# Side-chain swaps in a minibinder for a photoreceptor-specific nuclear receptor-like protein

The target is a photoreceptor-specific nuclear receptor-like protein from Bilateria, or possibly one domain of it.

Target sequence: MMEEHLSNIHPSSSPSESSGSSGTDCDSRGALSPALLCKVCGDTSSGKHYGIYACNGCSGFFKRSVRRRLIYRCQAGTGMCPVDKAHRNQCQACRLKKCLQAGMNKD

Starting binder sequence: SEEEEYRIIRRLLQELRELAIEALERVEDEEDREEIMEIFSEMRDIISDLRGDFSPNYINSFYQRYAEAMEIIEQ

Modelled complex:
Amino acid sequence: MMEEHLSNIHPSSSPSESSGSSGTDCDSRGALSPALLCKVCGDTSSGKHYGIYACNGCSGFFKRSVRRRLIYRCQAGTGMCPVDKAHRNQCQACRLKKCLQAGMNKD
Amino acid sequence: SEEEEYRIIRRLLQELRELAIEALERVEDEEDREEIMEIFSEMRDIISDLRGDFSPNYINSFYQRYAEAMEIIEQ
Repeated sequence: MMEEHLSNIHPSSSPSESSGSSGTDCDSRGALSPALLCKVCGDTSSGKHYGIYACNGCSGFFKRSVRRRLIYRCQAGTGMCPVDKAHRNQCQACRLKKCLQAGMNKD
Repeated sequence: SEEEEYRIIRRLLQELRELAIEALERVEDEEDREEIMEIFSEMRDIISDLRGDFSPNYINSFYQRYAEAMEIIEQ
């Protein structure tokens, strides 16, 4: 089983949280505000999940990867597969890497 | 060919349907149910992507999720 990978993950801690009062900033410009977008794939965020703004899909993906202690292999071998809304389901290794790089953590 | 691609897409849809029926019958844990439903959502998205760009990478991605779902069903 691939359990030890999760125990070695120590994303940087966020020192403080200010409650999400950014709701007053939902203007409909040509691009969504960064606070309204998933930090992993750029889809619409459903709120904070695991310490970052994320869509339900990336939140659920991270939850199951951690819960099941899944270890993924990048089939391209590059570790640099695109992770955006259109490509996030192609490489689970790169999606999880980006979740961790974006600051997702179980704590 | 387009005809073979269409046949493959239909097969993946049928396999997902059958997998969902099996999960409904055998997965009782609420958290496992939430997890497998997210896996199915990813599998539906993968099939949609395959319709737009028929690539073996998407087929491989589908079966990775199939295996994950089966592990939950069979645990």

Every structure and outcome described here is a model's prediction, not an experimental finding.

## 1. E31D/D32E/E38S/R65Y

In the starting binder, E31 and D32 form salt bridges within the target's K63/R67/R68 cluster, and E38 rests against target G60. Binder R65 touches target N89 and Q92, close to the like charges of target R64 and R95.

The modelled interface improves, and this design becomes the template, the running best on which further swaps are made. The pose shifts, leaving binder D31 and E32 without steady contacts, while S38 hydrogen-bonds to target R64. The new Y65 lies against target N89 and Q92 and hydrogen-bonds to N89 and R95. Relief of charge repulsion is a plausible cause, though no swap is tested alone.

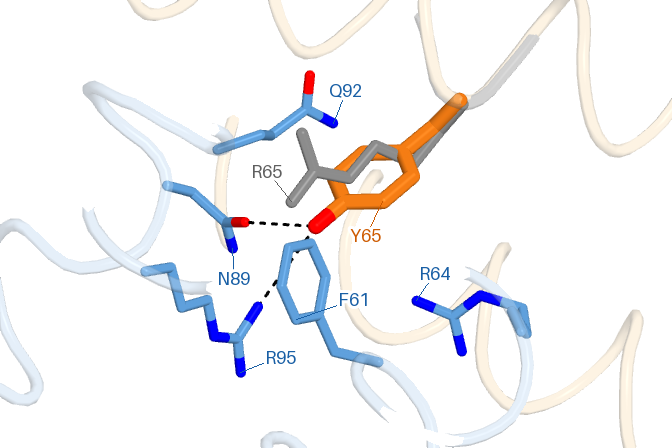
R65Y near target R64, N89, Q92 and R95, with the old binder laid onto the new pose (old side chain gray, new one orange, target residues blue). Dashes in these pictures mark polar contacts in a single prediction; the description keeps to bonds found in a majority of the models.

## 2. L16S/L24V/E42Q/S61D

Binder E42 pairs with target R95 and hydrogen-bonds to N89, whose backbone also bonds to binder S61. The two leucines, in helix 1, have no steady target contact.

The design is far inferior by the score, and the template stays. No reliable pose emerges. Neutralizing position 42 removes a partner for target R95, but the leucine swaps could also loosen the binder's fold.

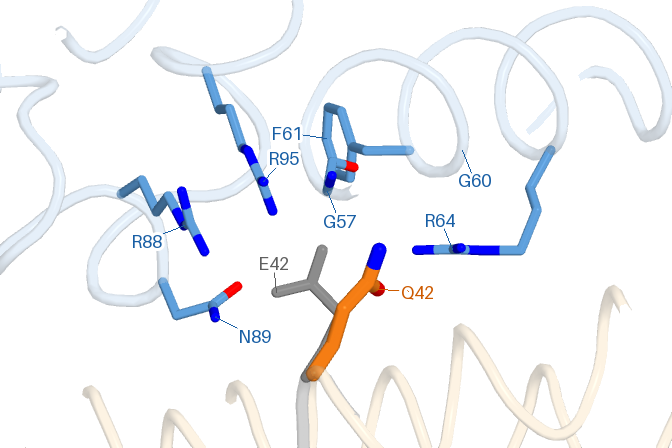
E42Q overlaid on the template's pose, near target R64, N89 and R95.

## 3. E35A/S38A/N57L/Y58R

In helix 2, binder E35 lies against target R64 and pairs with R68, while S38 bonds to R64. In helix 3, N57 touches target Q90, and Y58 spans the target loop at A86, N89 and Q90.

These swaps are predicted to weaken binding greatly and are dropped. Both alanines only graze target R64. Binder L57 reaches target Q75 and A76, while R58 keeps a bond to the A86 backbone but loses N89. Giving up an acid and adding a base probably suits this positive surface poorly.

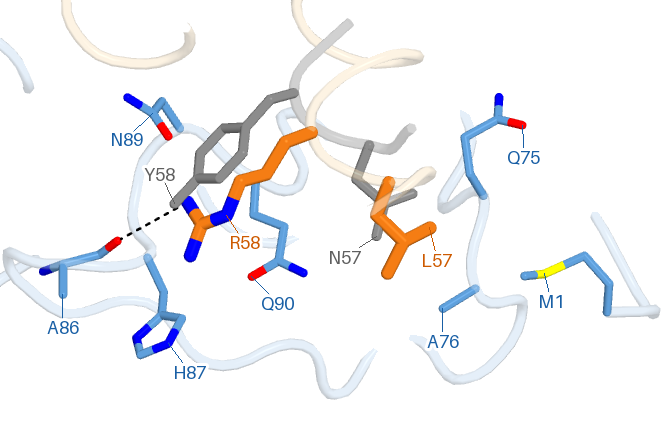
Y58R and N57L beside target Q75, A76, A86, N89 and Q90.

## 4. I36A/M37F/Y58K

Binder I36 and M37 make no steady target contact. Y58 hydrogen-bonds to target Q90 and the A86 backbone, and leans on N89 and Q90.

The modelled interface deteriorates sharply, so the template is kept. In a shifted pose, binder F37 meets target I9, but K58 retains only a contact with target Q90. A flexible lysine seems a poor substitute for a broad ring with a hydroxyl.

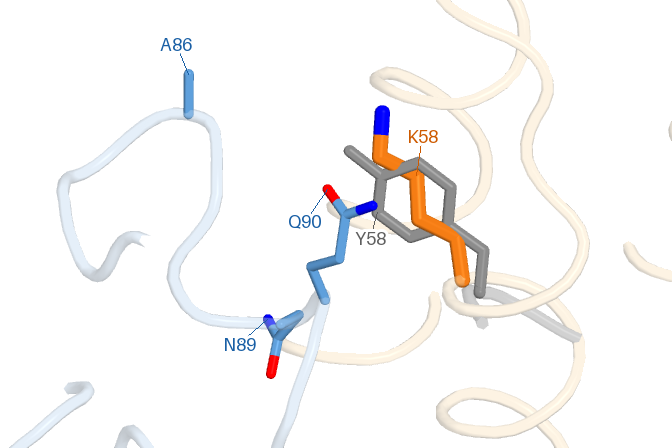
Y58K beside target A86, N89 and Q90.

## 5. E35R/I46F/E68D

Binder E35 pairs with target R68, and I46 rests on target N89. Binder E68 forms a salt bridge with target R64 and touches L70.

The combination is predicted to be severely damaging and is discarded. The model cannot place the binder with confidence. Arginine at 35 would face target arginines, phenylalanine may crowd target N89, and aspartate shortens the reach of position 68.

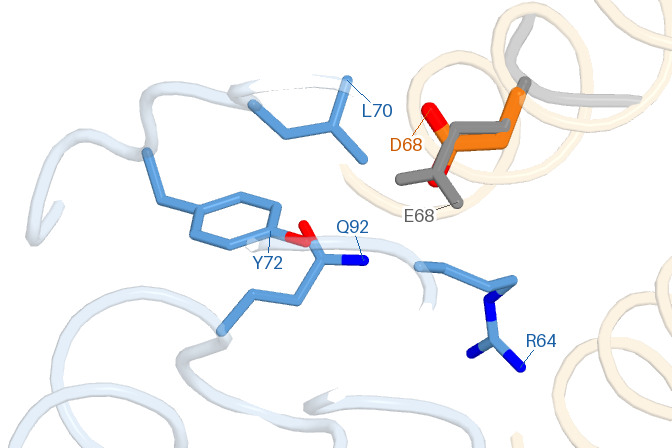
E68D overlaid on the template's pose, near target R64, L70, Y72 and Q92.

## 6. S41I/D53E/E68Q

Binder S41 has no steady partner, D53 brushes target Q90, and E68 contacts target R64 and L70.

This design is inferior by the score and is not kept. Binder Q68 still touches target L70 and trades the salt bridge for a hydrogen bond to Q92. Binder I41 finds no partner and E53 stays peripheral. Elsewhere, the bridge from binder D45 to target R88 disappears, which may contribute, but the contacts single out no swap.

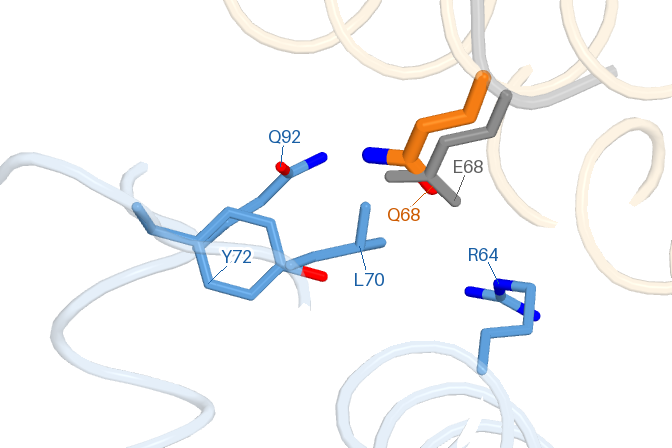
E68Q among target R64, L70, Y72 and Q92.

## 7. R33N/Q64M/Y65I

Binder R33 makes no steady contact, Q64 lies against target Y72 and Q92, and Y65 engages target N89, Q92 and R95.

Predicted binding weakens greatly, and the template stands. The binder's placement becomes uncertain. Isoleucine offers neither tyrosine's flat face nor its hydrogen bonds, a likely cost, although methionine at 64 may share responsibility.

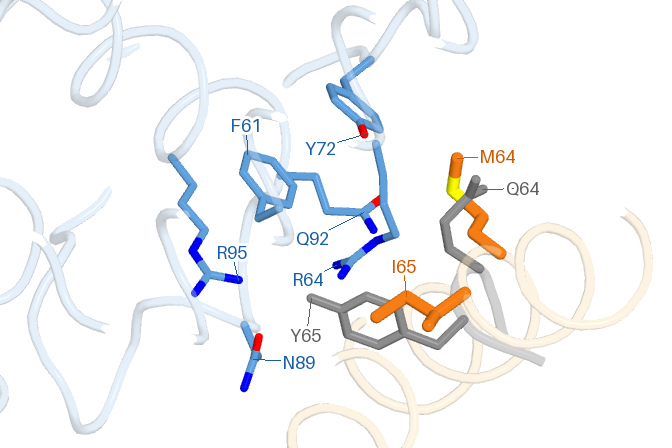
Y65I and Q64M near target Y72, N89, Q92 and R95.

## 8. A20G/R44K/E68D

Of these binder residues, only E68 steadily touches the target, at R64 and L70.

By the score, the design falls far below the template and is set aside. It has no dependable pose. Both designs carrying E68D fare this way, suggesting that aspartate is too short here, though glycine could also destabilize helix 1.

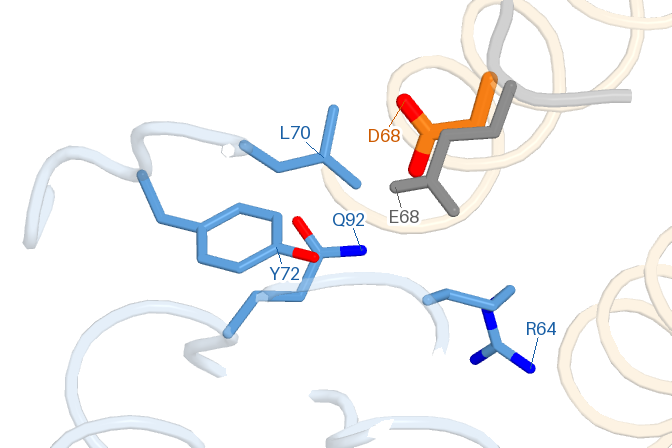
E68D near target R64, L70, Y72 and Q92.

## 9. R33K/I39Y/Y58R/Q75N

Binder I39 rests against target R64, and Y58 holds the target loop at A86, N89 and Q90. Binder Q75 skims target R68, while R33 has no steady partner.

The modelled interface deteriorates severely, and none of the swaps is retained. No trustworthy arrangement is found. Tyrosine may be too bulky beside target R64, and position 58 again loses its ring.

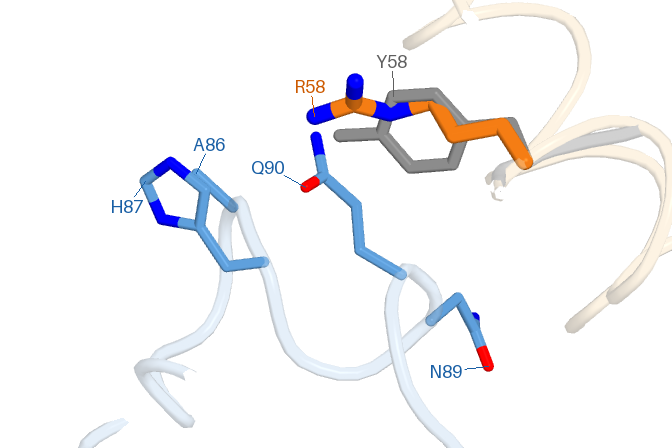
Y58R overlaid on the template's pose, beside target A86, H87, N89 and Q90.

## 10. Y58D/S61G/Y65R/E68Q

Binder Y58, S61 and Y65 all contact target N89, while binder E68 pairs with target R64.

The swaps are predicted to weaken binding, so the template remains. The pose shifts, with binder D58 only grazing target Q90 and G61 losing steady contact. Binder Q68 hydrogen-bonds to target R64, but binder R65 brings a like charge close to that arginine. Renewed repulsion and a looser hold on the loop probably both matter.

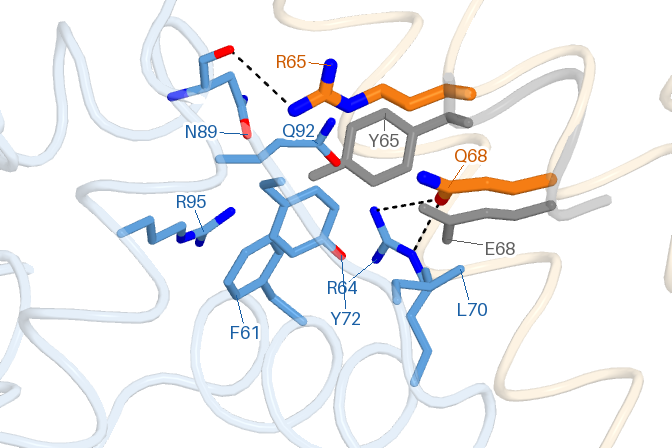
Y65R and E68Q among target R64, L70, N89, Q92 and R95.

## 11. E35W/Y58N/Q64W

Binder E35 meets target R64 and R68, Y58 covers target N89 and Q90, and Q64 touches target Y72 and Q92.

The predicted damage is large, and the design is dropped. Its pose is unresolved. The tryptophans may be too large for their sites, while the acid at 35 and the ring at 58 are both lost.

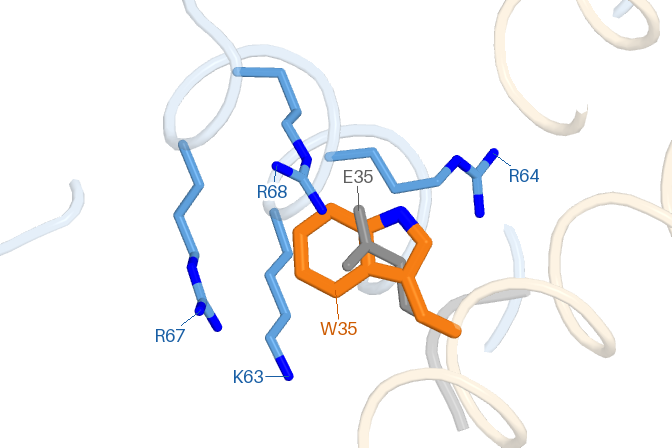
E35W facing target K63, R64, R67 and R68.

## 12. I36L/E42L/Q64W

Binder I36 has no steady target contact. E42 links target N89 and R95, and Q64 sits against target Y72 and Q92.

The result is far inferior by the score, leaving the template in place. The model settles on no clear pose. Leucine cannot supply the polar interactions of position 42, and tryptophan may again overfill position 64.

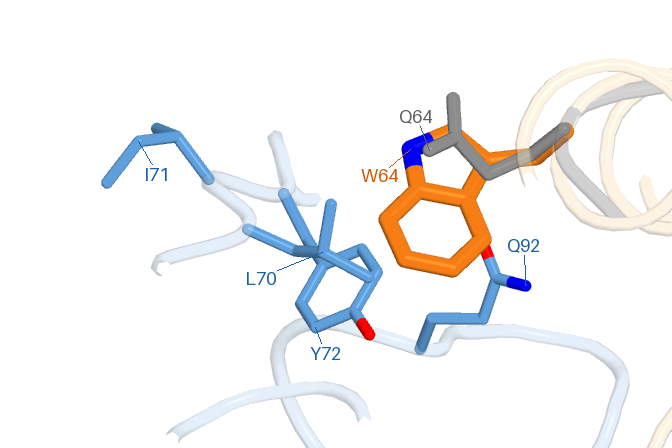
Q64W overlaid on the template's pose, near target L70, Y72 and Q92.

## 13. E42T/D45V/Y58F/S61N

Binder E42 and D45 pair with target R95 and R88, respectively. Binder Y58 and S61 hydrogen-bond to the target backbone at A86 and N89.

Binding is predicted to weaken sharply, and these swaps are left behind. The complex cannot be modelled with confidence. Losing two acids together with the tyrosine hydroxyl likely strips away too many polar contacts, so phenylalanine cannot be judged separately.

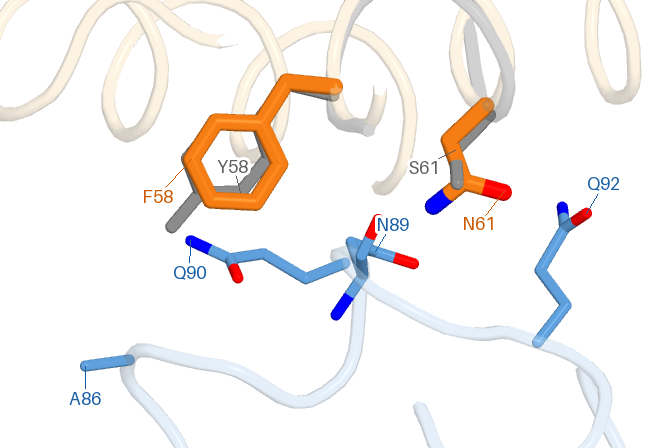
S61N and Y58F overlaid on the template's pose, beside target A86, N89, Q90 and Q92.

## 14. D45E/N57Y/E68Q/E71A

Binder D45 pairs with target R88, N57 touches target Q90, and E68 contacts target R64 and L70. Binder E71 has no steady partner.

This set is predicted to be advantageous and becomes the new template. Binder E45 keeps the R88 bridge and adds a hydrogen bond to target N89, while Y57 spreads over target Q75, A76 and Q90. Binder Q68 touches target L70 and bonds to Q92, and A71 makes no steady contact. Since E68Q also appears in two inferior designs, the longer acid and added ring are likelier sources of the gain.

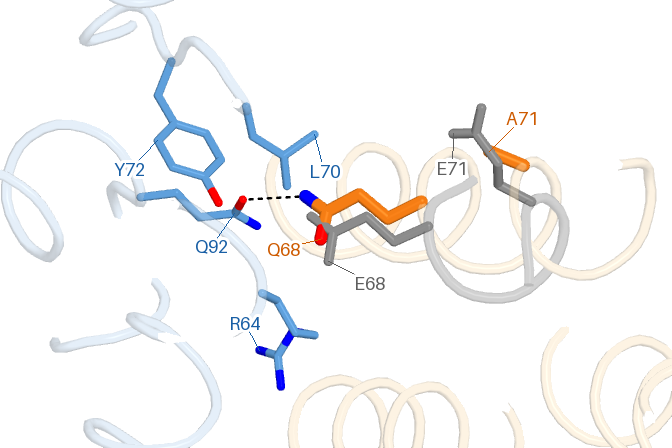
E68Q and E71A, with target R64, L70, Y72 and Q92.

## 15. E42D/D49I/Q64V

In the new template, binder E42 bridges target R64 and R95 and bonds to N89. Binder D49 brushes target A86, and Q64 lies against target Q92.

The design is superior by the score and takes over as the template. In a shifted pose, binder D42 keeps both bridges and the hydrogen bond, and also nestles against target N89. Binder V64 touches target Y72 as well as Q92, while I49 remains marginal. The shorter side chains may permit a closer fit without sacrificing the charge at 42.

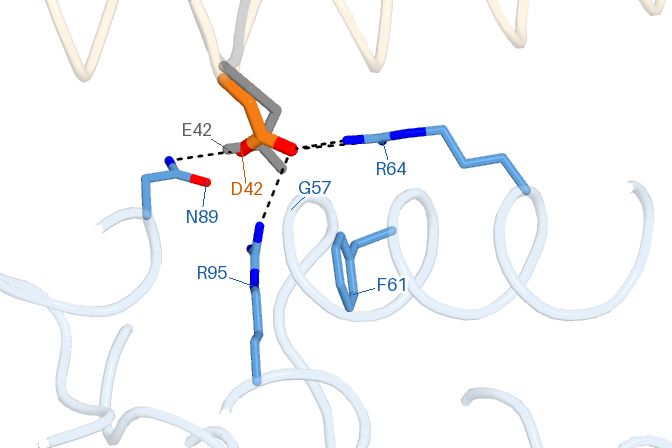
E42D among target F61, R64, N89 and R95.

## 16. E45Q/P56Y/Y65N/Q68W

Binder E45 engages target R88 and N89, and P56 skims target Q75. Binder Y65 now contacts target F61, N89 and Q92, while Q68 bonds to target R64 and Y72 and touches L70.

The modelled interface deteriorates greatly, and the template is retained. Binder Q45 bonds to target N89 and the K85 backbone but loses the salt bridge. Binder Y56 and N65 make only glancing contacts. W68 lies against target F61, R64, L70 and Y72, but this new surface apparently cannot offset the lost charge, ring and hydrogen bonds.

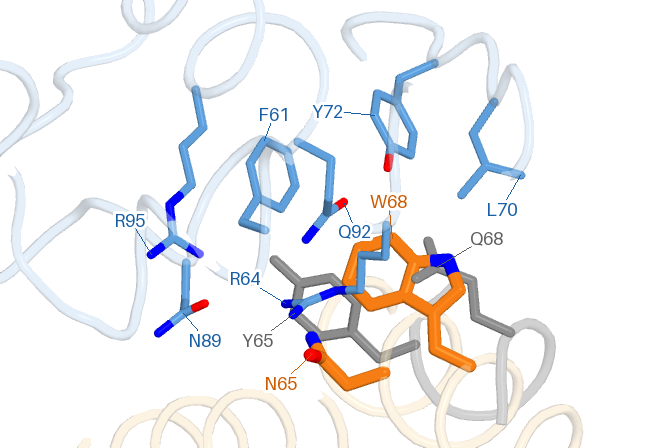
Q68W and Y65N among target F61, R64, L70, Y72, N89 and Q92.

## 17. I39Y/D42W/P56T/Y57N

Binder I39 leans on target R64, and D42 ties together target R64, N89 and R95. Binder P56 grazes target Q75, and Y57 covers Q75 and A76.

The swaps are predicted to be highly damaging and are not carried forward. No convincing pose remains. Two bulky rings would probably crowd target R64 while removing a central acid.

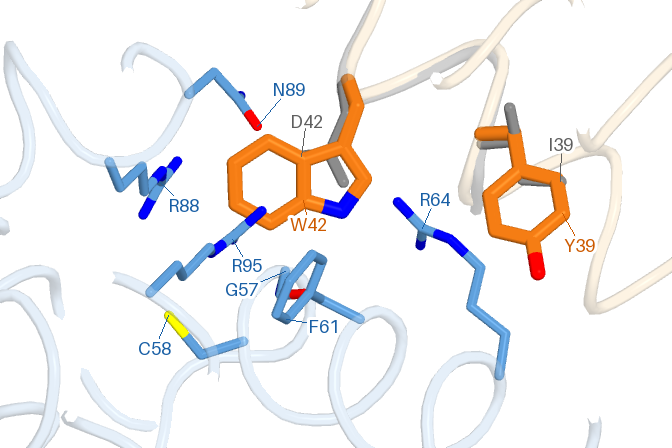
D42W and I39Y overlaid on the template's pose, near target F61, R64, N89 and R95.

## The best design and what the target favors

Design 15 is the best overall, combining the swaps of designs 1, 14 and 15. It is far superior to the starting binder by the score, and its interface is predicted with confidence.

Final binder sequence: SEEEEYRIIRRLLQELRELAIEALERVEDEDEREEIMSIFSDMREIISILRGDFSPYYINSFYVYYAQAMAIIEQ

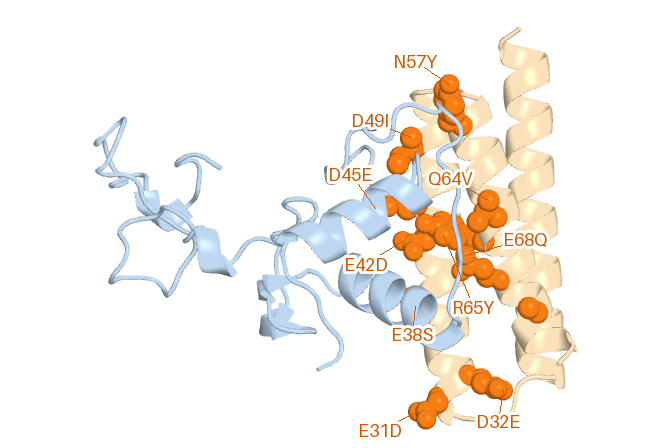
The final complex, with the target pale blue, the binder pale orange and side chains that differ from the start as orange spheres.

Because the swaps come in groups, preferences at single positions are inferences. On binder helix 2, the predictions favor acids facing the target's basic residues: D42 between target R64 and R95, E45 at target R88, and E35 at target R67 and R68. Binder D31 and E34 extend this pairing to target R67 and K63. Binder S38 and I39 supply a hydrogen bond and a nonpolar contact at target R64, and I46 rests on target N89.

On helix 3, the predictions favor tyrosines at 57, 58 and 65, covering the target's Q75/A76 patch, its A86/N89/Q90 loop and its F61/N89/Q92 surface, respectively. Between them, a small serine at 61 bonds to the target backbone and a compact valine at 64 meets target Y72 and Q92. Position 68 appears to suit the length and polarity of glutamate or glutamine.

The predictions disfavor removing the acids at 35, 42 or 45, placing positive charge at 35, 58 or 65, and giving up the tyrosines at 58 or 65. Large rings at 39 or 64, and aspartate at 68, likewise appear only in much poorer designs.